User: The target is a ParB/Sulfiredoxin domain-containing protein from the Patescibacteria group, and the binder is a 73-residue minibinder.
Target sequence: MKLLEVADNEIVTMDDYPIYDLQIGVSDGVILKLYFRIFQKHCADIIARTIILPKELVASAFDKKIKKKFDDFKNNHPQVKYLALDGNHRTTAASLTKSKIPAILFENDNDCKEIQKMNNSAEVFRPHTNNSINECVLELKDHFLKVNQFYTVAEKTKRMVDDMSIDMPQYMRDSFNQK
Starting binder sequence: MSEKERFVERMKEIAERKNDRLLMLIAEIPRDPRISLEDVREIVGDVIEEDLPKFDDDPDIRERTNELKEVLK

This is the structural model for those sequences.
Amino acid sequence: MKLLEVADNEIVTMDDYPIYDLQIGVSDGVILKLYFRIFQKHCADIIARTIILPKELVASAFDKKIKKKFDDFKNNHPQVKYLALDGNHRTTAASLTKSKIPAILFENDNDCKEIQKMNNSAEVFRPHTNNSINECVLELKDHFLKVNQFYTVAEKTKRMVDDMSIDMPQYMRDSFNQK
Amino acid sequence: MSEKERFVERMKEIAERKNDRLLMLIAEIPRDPRISLEDVREIVGDVIEEDLPKFDDDPDIRERTNELKEVLK
């Protein structure tokens, strides 16, 4: 499996952004804050990796309706290369801190098998449960069929920062808006 | 056994017993050999000092706050 660092405008995120809520224990906002701090220390490349697939591999499984919408999206986003299979919190944190996203590229069944041998953690880096690359592709196809919308990590993060209805700390908004 | 290794072992024990997503994440932070135990205290400290006290009347949050503080001593 290949390890790389990717810009936040090169990756399509799953459409839903974390709701910044205050339910502690399994709180998305607390998890986002931890990843934000990890990226600020420049030590995210082991514990905050995101699984990504090549866009061509995923697009080959789209039906004609979703494929047309993705093709229109690609025409407006020539830099997009990958779709993320996970990592909504850690990719958002990378974007907020203007960091590259540490990523694991999934291209084949062996990549899926190799990751399953790693330590199990719900949020940092965890074995993916899919046994094959086709299962990963189907998961993404089913997701995008449901949400019917594509955003880069950068676009999703900007939507969150601009949304004043969510309780995002000002220091995160400031970090994103720095020049 | 180093202090950092003891922390990881203790955190994993508590995280598995509680099946707690936050504690699982915290246990994984020092997997990076560049992250010291003091770095972990800095990363987690804002959550303990700023976010968790907002929910002081929630018994589950109070318990998790106390467990984090105890392990980070």
Everything said here about structure and binding is computed; none of it has been measured. Take a first variant with three substitutions: glutamate 16 to serine in helix 1, valine 44 to phenylalanine in helix 3, and lysine 54 to leucine in helix 4. If it were built, would it beat the starting design at binding the target?

Reply: Probably not; it is predicted to fall short, so the starting design remains the working design. Position 16 has no steady target contact before or after. Val44 only grazes the target's Leu34, whereas Phe44 packs against it, and Leu54 gains a contact with the target's Val26. The binder also shifts in its modelled pose, and Leu22 loses Leu34 while Leu25 loses Tyr35. Those losses may outweigh the new contacts, but the three substitutions are not separated, so none can be blamed alone.

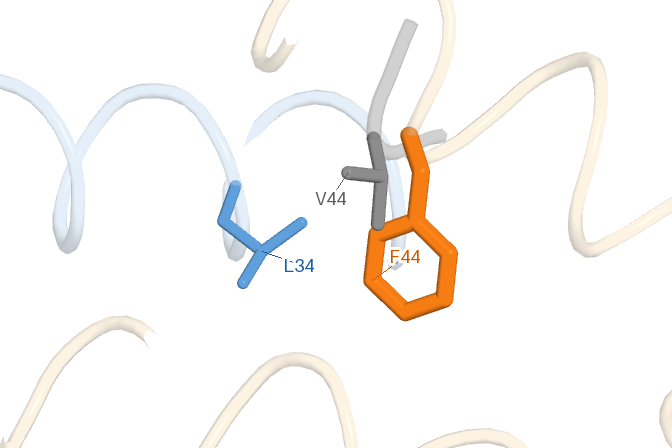
Valine 44 to phenylalanine, with the old side chain in gray, the new one in orange and the target's Leu34 in blue. Only one of the repeated predictions is pictured each time, with dashes for its possible hydrogen bonds; the text goes by what most predictions agree on, which may be fewer bonds.

User: Next, isoleucine 61 to valine, in helix 5. How does it rate as a modification to the binder's binding?

Reply: Neutral, most likely; the prediction puts it level with the working design, which stays unchanged. Ile61 packs on the target's Ile24, while the smaller Val61 has only a marginal contact with Gly25. Both side chains are nonpolar, so the change is mainly one of size. Since losing the Ile24 contact is predicted to cost nothing noticeable, this edge of the interface probably contributes little.

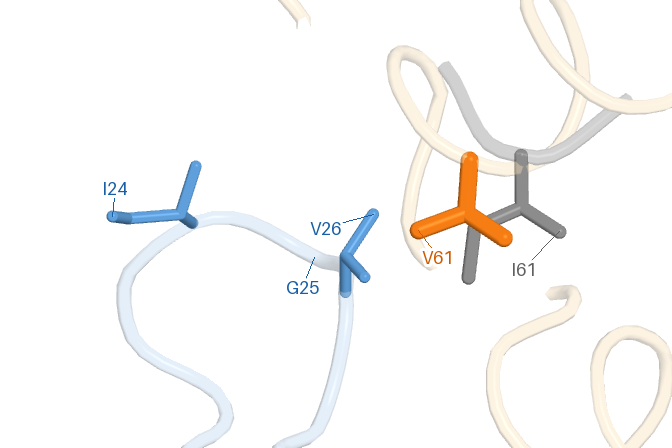
Isoleucine 61 to valine, shown with the target's Ile24, Gly25 and Val26.

User: What about arginine 34 to glycine, in the loop between helices 2 and 3? Would that make the binder better?

Reply: Probably not; predicted binding looks unchanged, and the working design keeps Arg34. That arginine packs on the target's Cys43 and forms a salt bridge with Asp45. Glycine has no side chain to do either, and it only brushes Cys43. Elsewhere, though, Asp32 gains a side-chain hydrogen bond to the backbone of the target's Ile46, Pro33 packs on Ile46, and Ile43 reaches Leu34. These gains may offset the lost salt bridge.

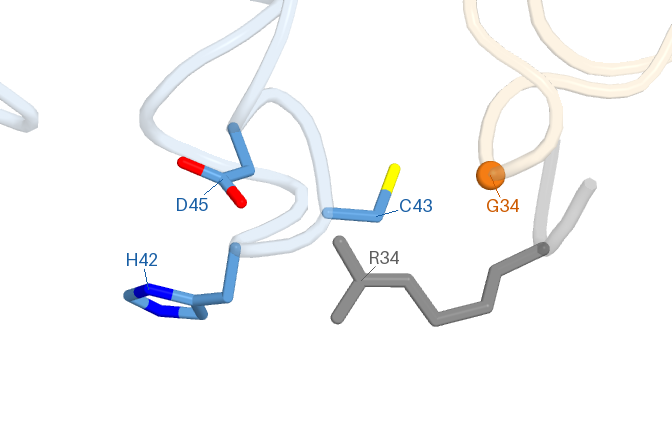
Arginine 34 to glycine, beside the target's His42, Cys43 and Asp45.

User: Now leucine 52 to valine, near the end of helix 4. In what direction, if any, would it move binding to the target?

Reply: No direction; binding is expected to stay put, and the substitution isn't carried forward. Neither Leu52 nor Val52 has a steady target contact, so any effect has to be indirect. Around it, Glu50 picks up a salt bridge with the target's Arg37 and a hydrogen bond to Tyr171. Against that, Leu22 loses Leu34, Ile43 loses Ile38, and Asp51 no longer packs on Lys33. The mixture of gains and losses fits a neutral result.

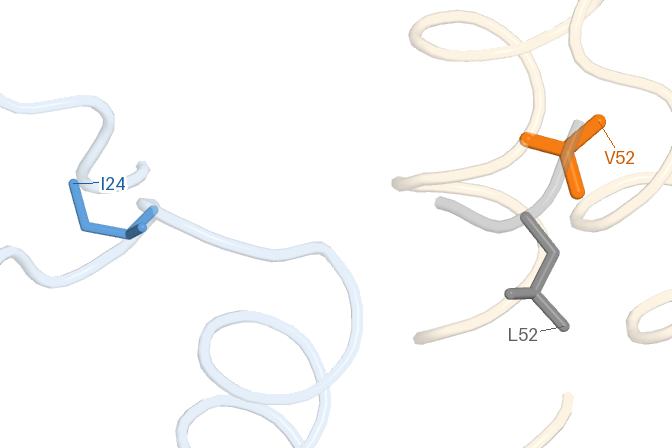
Leucine 52 to valine in helix 4, with the target's Ile24 drawn.

User: Consider isoleucine 29 to aspartate, in helix 2. Does it give this binder better affinity for the target than the working design has?

Reply: No, much poorer affinity is predicted, and Ile29 stays. In the working design it packs on the target's Ile38 and Ile47, a nonpolar setting. With Asp29 the model no longer settles on a reliable placement of the binder, so its new contacts can't be read. The likely reason is charge: aspartate is poorly suited to a spot beside two isoleucines, where it gives up a nonpolar contact and gains no evident partner.

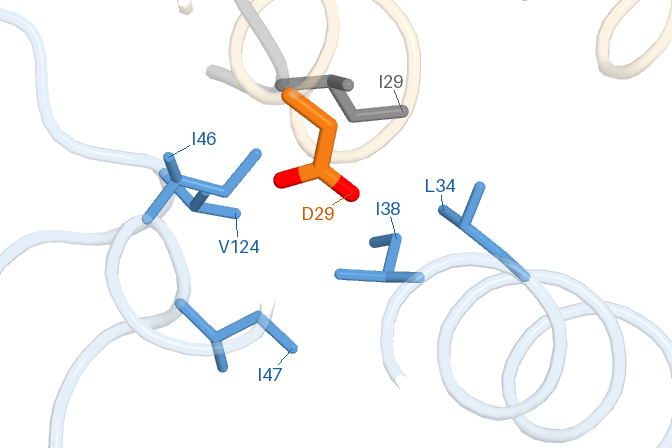
Isoleucine 29 to aspartate, among the target's Leu34, Ile38, Ile46, Ile47 and Val124.

User: Another triple: aspartate 32 to glutamine and arginine 34 to lysine, both in the loop after helix 2, plus lysine 54 to leucine in helix 4. Assuming this variant were built, would it beat the working design?

Reply: Most likely, yes; it is predicted to bind better and becomes the new working design. Asp32 sits close to the target's Asp45, an unfavorable pairing of like charges, and packs on Ile46. Gln32 is uncharged and packs on Ile47 instead. Lys34 keeps the salt bridge with Asp45 but drops the Cys43 contact, and Leu54 has no steady contact. The pose shifts, bringing Met24 onto Arg126 and Leu25 onto Ile47. Relief of the charge clash may help, though the predicted gain belongs to the three substitutions together.

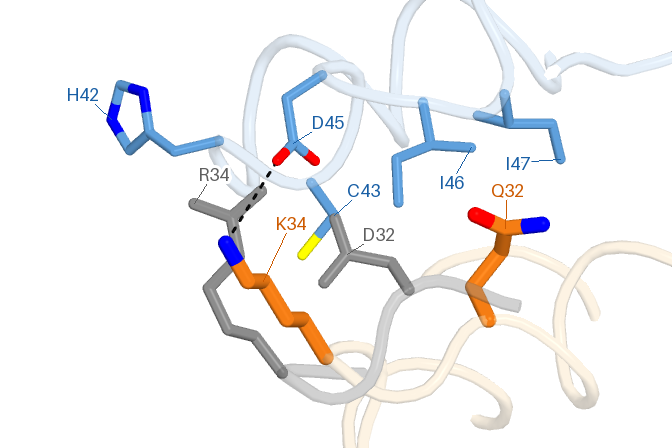
Aspartate 32 to glutamine and arginine 34 to lysine, near the target's His42, Cys43, Asp45, Ile46 and Ile47.

User: Building on that, valine 44 to phenylalanine returns, this time with aspartate 56 to glutamate in the loop after helix 4. How does the pair rate?

Reply: Beneficial, most likely; the model predicts better binding, and both substitutions join the working design. Phe44 packs on the target's Leu34, which Val44 barely reached, and its own backbone hydrogen-bonds with Arg37. Position 56 has no steady contact with either residue. Leu22 also gains Ser27, Met24 gains Phe125 and Ile29 gains Leu34, while Val47 loses Arg37. The larger nonpolar surface of phenylalanine plausibly suits Leu34, but the pair is tested together, and the same phenylalanine was also part of the first variant, which was predicted to fall short.

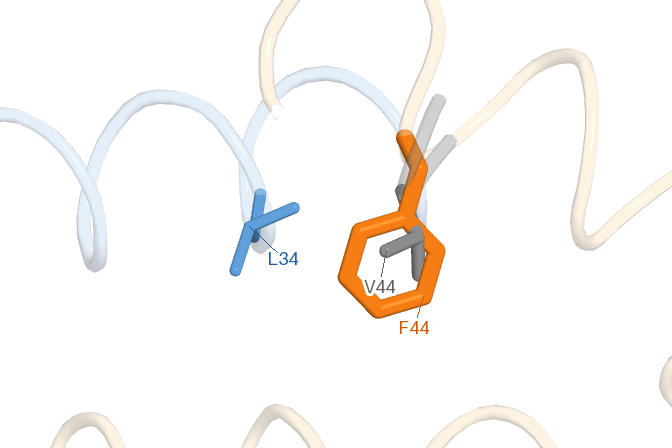
Valine 44 to phenylalanine in the new background, facing the target's Leu34.

User: Now three at once: methionine 24 to glutamine in helix 2, with isoleucine 43 to tryptophan and phenylalanine 44 to aspartate in helix 3. Would they make the binder better?

Reply: Probably not; predicted binding looks far worse, and the working design stands. Before the change, Met24 packs on the target's Phe125 and Arg126, Ile43 on Arg37, Ile38 and Lys41, and Phe44 on Leu34. Afterward the predicted pose is too uncertain for any new contact to be trusted. Two nonpolar side chains become polar or charged and a third becomes much bulkier, which could disrupt the packing, but the variant can't show which substitution does the damage.

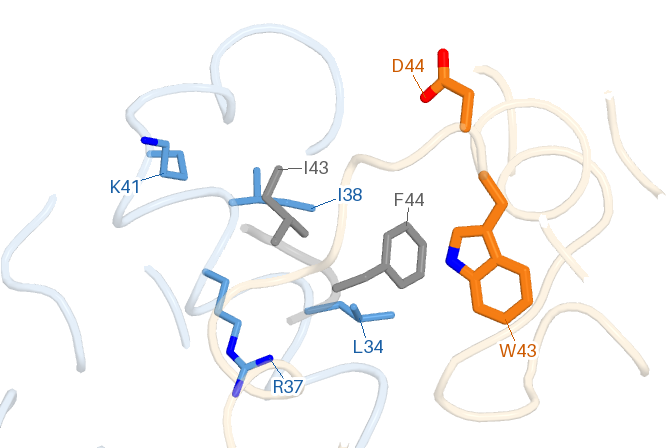
Isoleucine 43 to tryptophan and phenylalanine 44 to aspartate, laid onto the earlier design's pose beside the target's Leu34, Arg37, Ile38 and Lys41.

User: Take glutamine 32 back to aspartate on its own. In what direction would that move binding?

Reply: Downward, according to the prediction, so Gln32 stays. Gln32 packs on the target's Ile47. Asp32 packs on Ile46 instead, and its side chain hydrogen-bonds to the backbone of Ile47. Even with that polar contact the variant is predicted to bind less well, perhaps because a negative charge returns to the neighborhood of the target's Asp45. Phe55 also loses Ser27 and Val30. As a single substitution, this is direct computational support for glutamine over aspartate here.

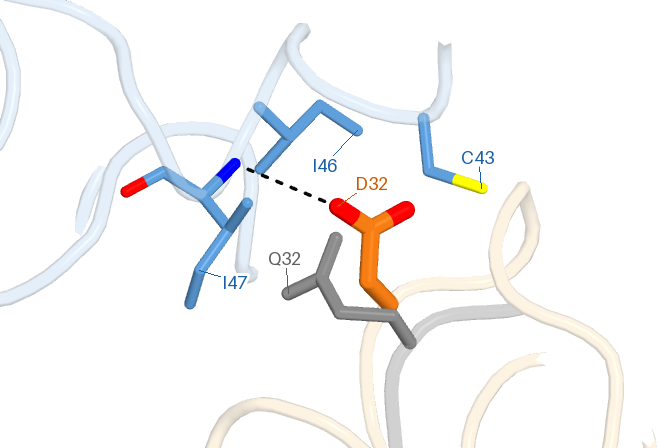
Glutamine 32 to aspartate, beside the target's Cys43, Ile46 and Ile47.

User: Next, glutamate 28 to aspartate in helix 2, aspartate 39 to tryptophan in helix 3 and aspartate 46 to glutamate in helix 4. Does this variant have better affinity than the working design?

Reply: No, far poorer affinity is predicted, and none of the three is kept. Glu28 packs on the target's Ile47 and Phe125, but the shorter Asp28 has no steady contact. Trp39 packs on Ile38, Lys41 and Cys43, yet gives up Asp39's salt bridge with Lys41. Glu46 keeps the salt bridge with Arg37. The pose shifts as well, and Met24 loses both Phe125 and Arg126. Losing a charge pair and contacts from helix 2 may explain the predicted drop, without singling out one substitution.

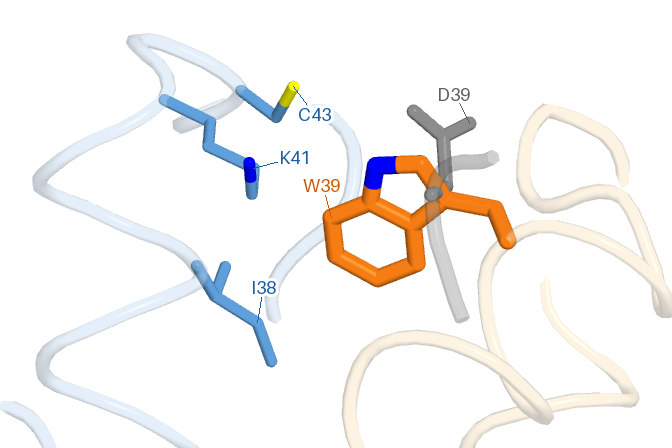
Aspartate 39 to tryptophan, with the old binder laid onto the new pose near the target's Ile38, Lys41 and Cys43.

User: How about glutamate 42 to histidine, in helix 3? If built, would it beat the working design?

Reply: Probably not; it is expected to fall far short, and Glu42 remains. Glu42 packs on the target's Lys41 and forms a salt bridge with it. His42 still packs on Lys41, adds Arg37, and hydrogen-bonds to Gln40, but the salt bridge is gone. The likely problem is the loss of negative charge beside a basic residue. The pose shifts too, and Met24 loses Phe125 and Arg126.

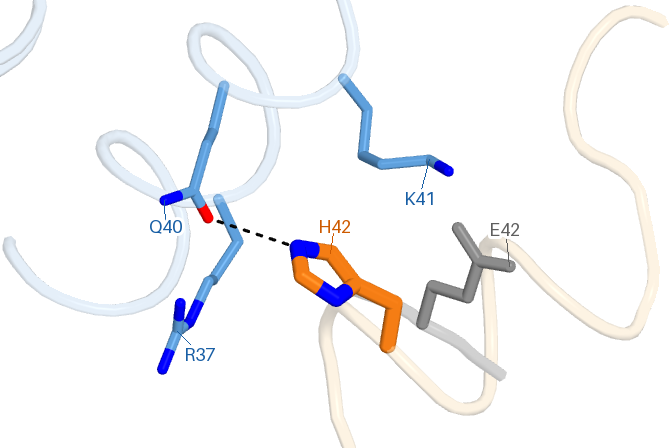
Glutamate 42 to histidine, shown with the target's Arg37, Gln40 and Lys41.

User: Now methionine 24 to glutamate, in helix 2. How does it rate for binding?

Reply: Neutral, most likely; predicted binding is about the same, and the working design keeps methionine. Met24 packs on the target's Phe125 and Arg126, while Glu24 holds only Phe125. Nearby, Lys18 gains a salt bridge with the target's Asp28 and Arg21 packs on Ile31, but Leu25, Glu28 and Gln32 all lose Ile47. The new charge pair may compensate for the lost packing, so this position seems to tolerate a charged side chain.

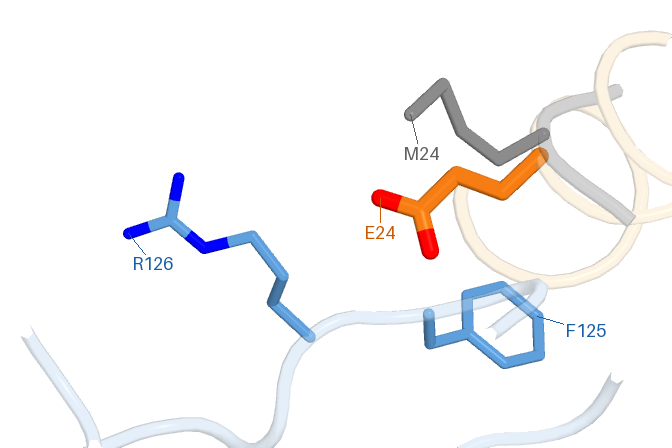
Methionine 24 to glutamate, facing the target's Phe125 and Arg126.

User: Leucine 25 to methionine, also in helix 2, swaps one nonpolar side chain for another. Would it make the binder better?

Reply: Probably not; predicted binding looks far worse, and Leu25 stays. Leu25 packs on the target's Ile31, Leu34, Tyr35, Ile47 and Phe125. In a shifted pose, Met25 touches Val124, Phe125 and Arg126, keeping just one of those five partners. Because both residues are nonpolar, the cause is more likely size and shape than polarity: the longer, more flexible methionine seems not to fit the same place.

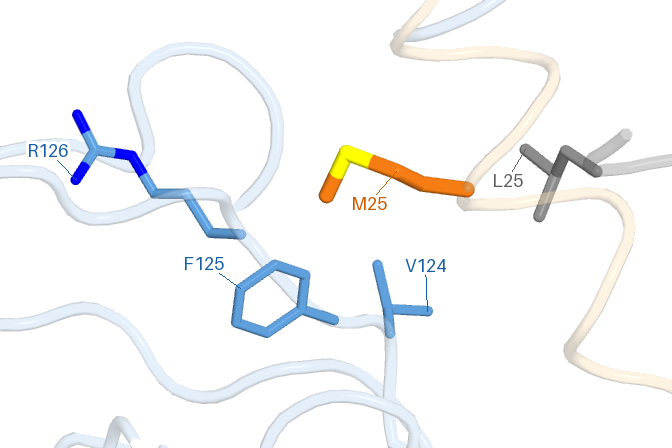
Leucine 25 to methionine, with the old binder laid onto the new pose beside the target's Val124, Phe125 and Arg126.

User: Then aspartate 46 to tryptophan, at the start of helix 4. Which way does binding go?

Reply: Sharply downward, by prediction, and Asp46 is retained. Asp46 forms a salt bridge with the target's Arg37. Trp46 packs on Arg37 but can't replace the charge pair, which is the probable reason for the predicted loss. Glu50 does gain a salt bridge with Lys33, but that evidently isn't enough. Met24 also loses Phe125, and Ile43 loses its backbone hydrogen bond to Arg37.

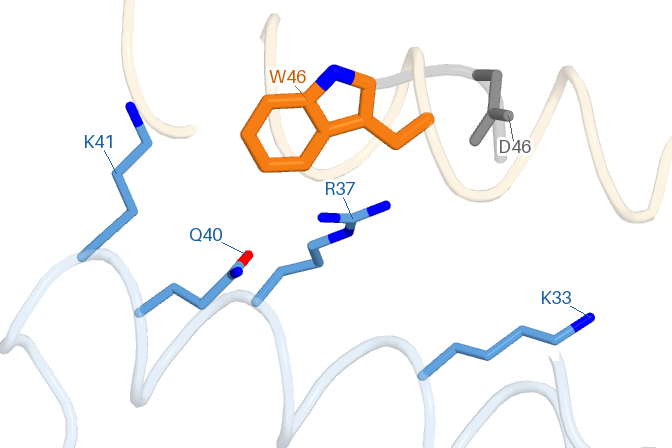
Aspartate 46 to tryptophan, near the target's Lys33, Arg37, Gln40 and Lys41.

User: What about arginine 64 to phenylalanine, in helix 5? Does it give better affinity than the working design has?

Reply: Yes, better affinity is predicted, and Phe64 enters the working design. Neither Arg64 nor Phe64 has a steady target contact. Elsewhere, Arg21 gains packing on the target's Ile31 and Asp39 on Lys41, while Val47 loses Lys33 and Leu34 and Phe55 loses Ser27. That balance doesn't explain the predicted improvement, so the cause stays open.

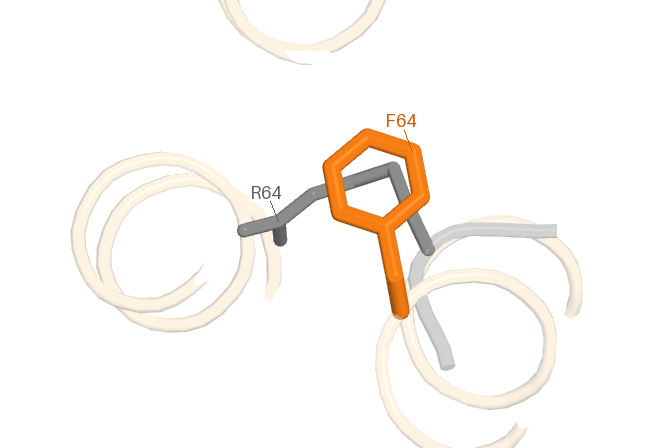
Arginine 64 to phenylalanine in helix 5, with no target residue close enough to be drawn.

User: With Phe64 in place, consider three substitutions in helix 2: leucine 25 to phenylalanine, glutamate 28 to arginine and isoleucine 29 to valine. Would this variant beat the working design?

Reply: Probably not; it is predicted to fall far short, and all three are dropped. Phe25 keeps every listed partner of Leu25: the target's Ile31, Leu34, Tyr35, Ile47 and Phe125. Arg28 holds Phe125 and hydrogen-bonds through its side chain to the backbone of Val124, but loses Ile47. Val29 trades Leu34 and Ile38 for Ile47. Many contacts survive, so they don't fully account for so large a predicted drop, and the individual effects remain unresolved.

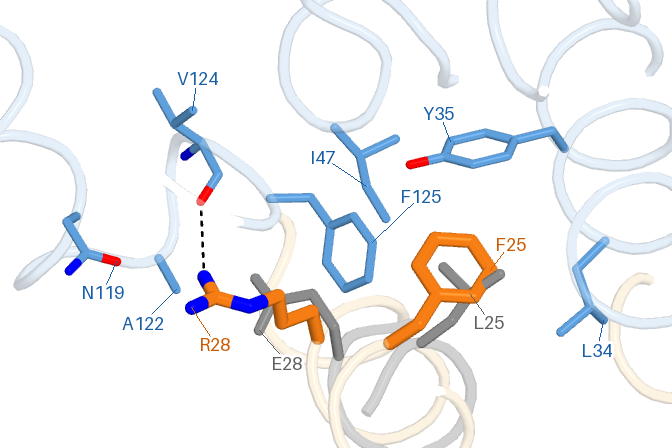
Leucine 25 to phenylalanine and glutamate 28 to arginine, among the target's Leu34, Tyr35, Ile47, Asn119, Ala122, Val124 and Phe125.

User: And arginine 31 to tyrosine, at the end of helix 2? How does that rate?

Reply: Harmful, most likely, and strongly so; the working design keeps Arg31. Arg31 only skims the target's Ala122, and Tyr31 has no steady contact, so the direct change is small. Elsewhere, Arg21 loses Ile31, Met24 loses Arg126 and Leu25 loses Ile47. Those losses are consistent with the poorer binding that is predicted, but why this substitution triggers them isn't clear from the contacts.

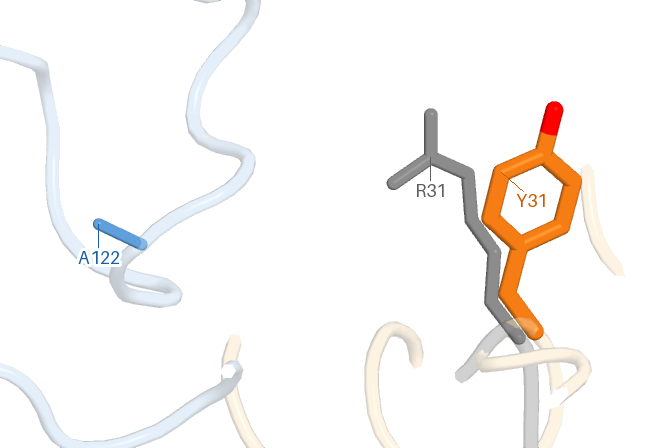
Arginine 31 to tyrosine, with the target's Ala122 drawn.

User: Which design is the overall best, then, and what does this target want from a binder?

Reply: The best is the working design that gained phenylalanine 64, and it is predicted to bind far better than the starting design. It carries Gln32, Lys34, Phe44, Leu54, Glu56 and Phe64.
Final binder sequence: MSEKERFVERMKEIAERKNDRLLMLIAEIPRQPKISLEDVREIFGDVIEEDLPLFEDDPDIREFTNELKEVLK

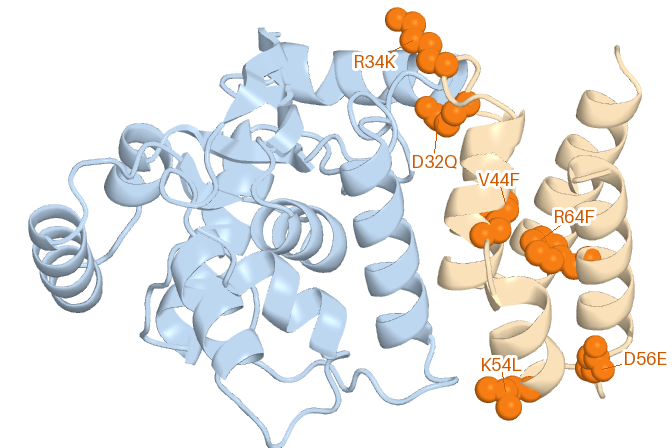
The whole final complex, with the target in pale blue, the binder in pale orange and the side chains that differ from the start as orange spheres.

The predictions favor a nonpolar center flanked by acids. In helix 2, Leu25 meets the target's Ile31, Leu34, Tyr35, Ile47 and Phe125, and even methionine is predicted to be costly there; phenylalanine fails only in company, so its own effect is unknown. Position 29 wants a nonpolar side chain, and aspartate is to be avoided. Position 24 is more forgiving, since glutamate is predicted to do about as well as methionine.

Around the target's Arg37 and Lys41, the predictions favor keeping negative charge: Glu42 and Asp46 are each predicted to lose badly when replaced singly, by histidine and tryptophan respectively. Asp39 also pairs with Lys41, though its replacement was never tested alone. Near the target's Asp45 the preference reverses, and glutamine at 32 is favored over aspartate. A basic residue at 34 can pair with Asp45, but glycine is predicted to match arginine in the starting design, so that pairing looks optional.

Phe44 offers the target's Leu34 a broad nonpolar partner, with its predicted benefit still tied to the substitution made beside it. Finally, positions with little or no direct contact still matter in the predictions: phenylalanine at 64 is expected to help and tyrosine at 31 to hurt, for reasons the contacts leave unsettled.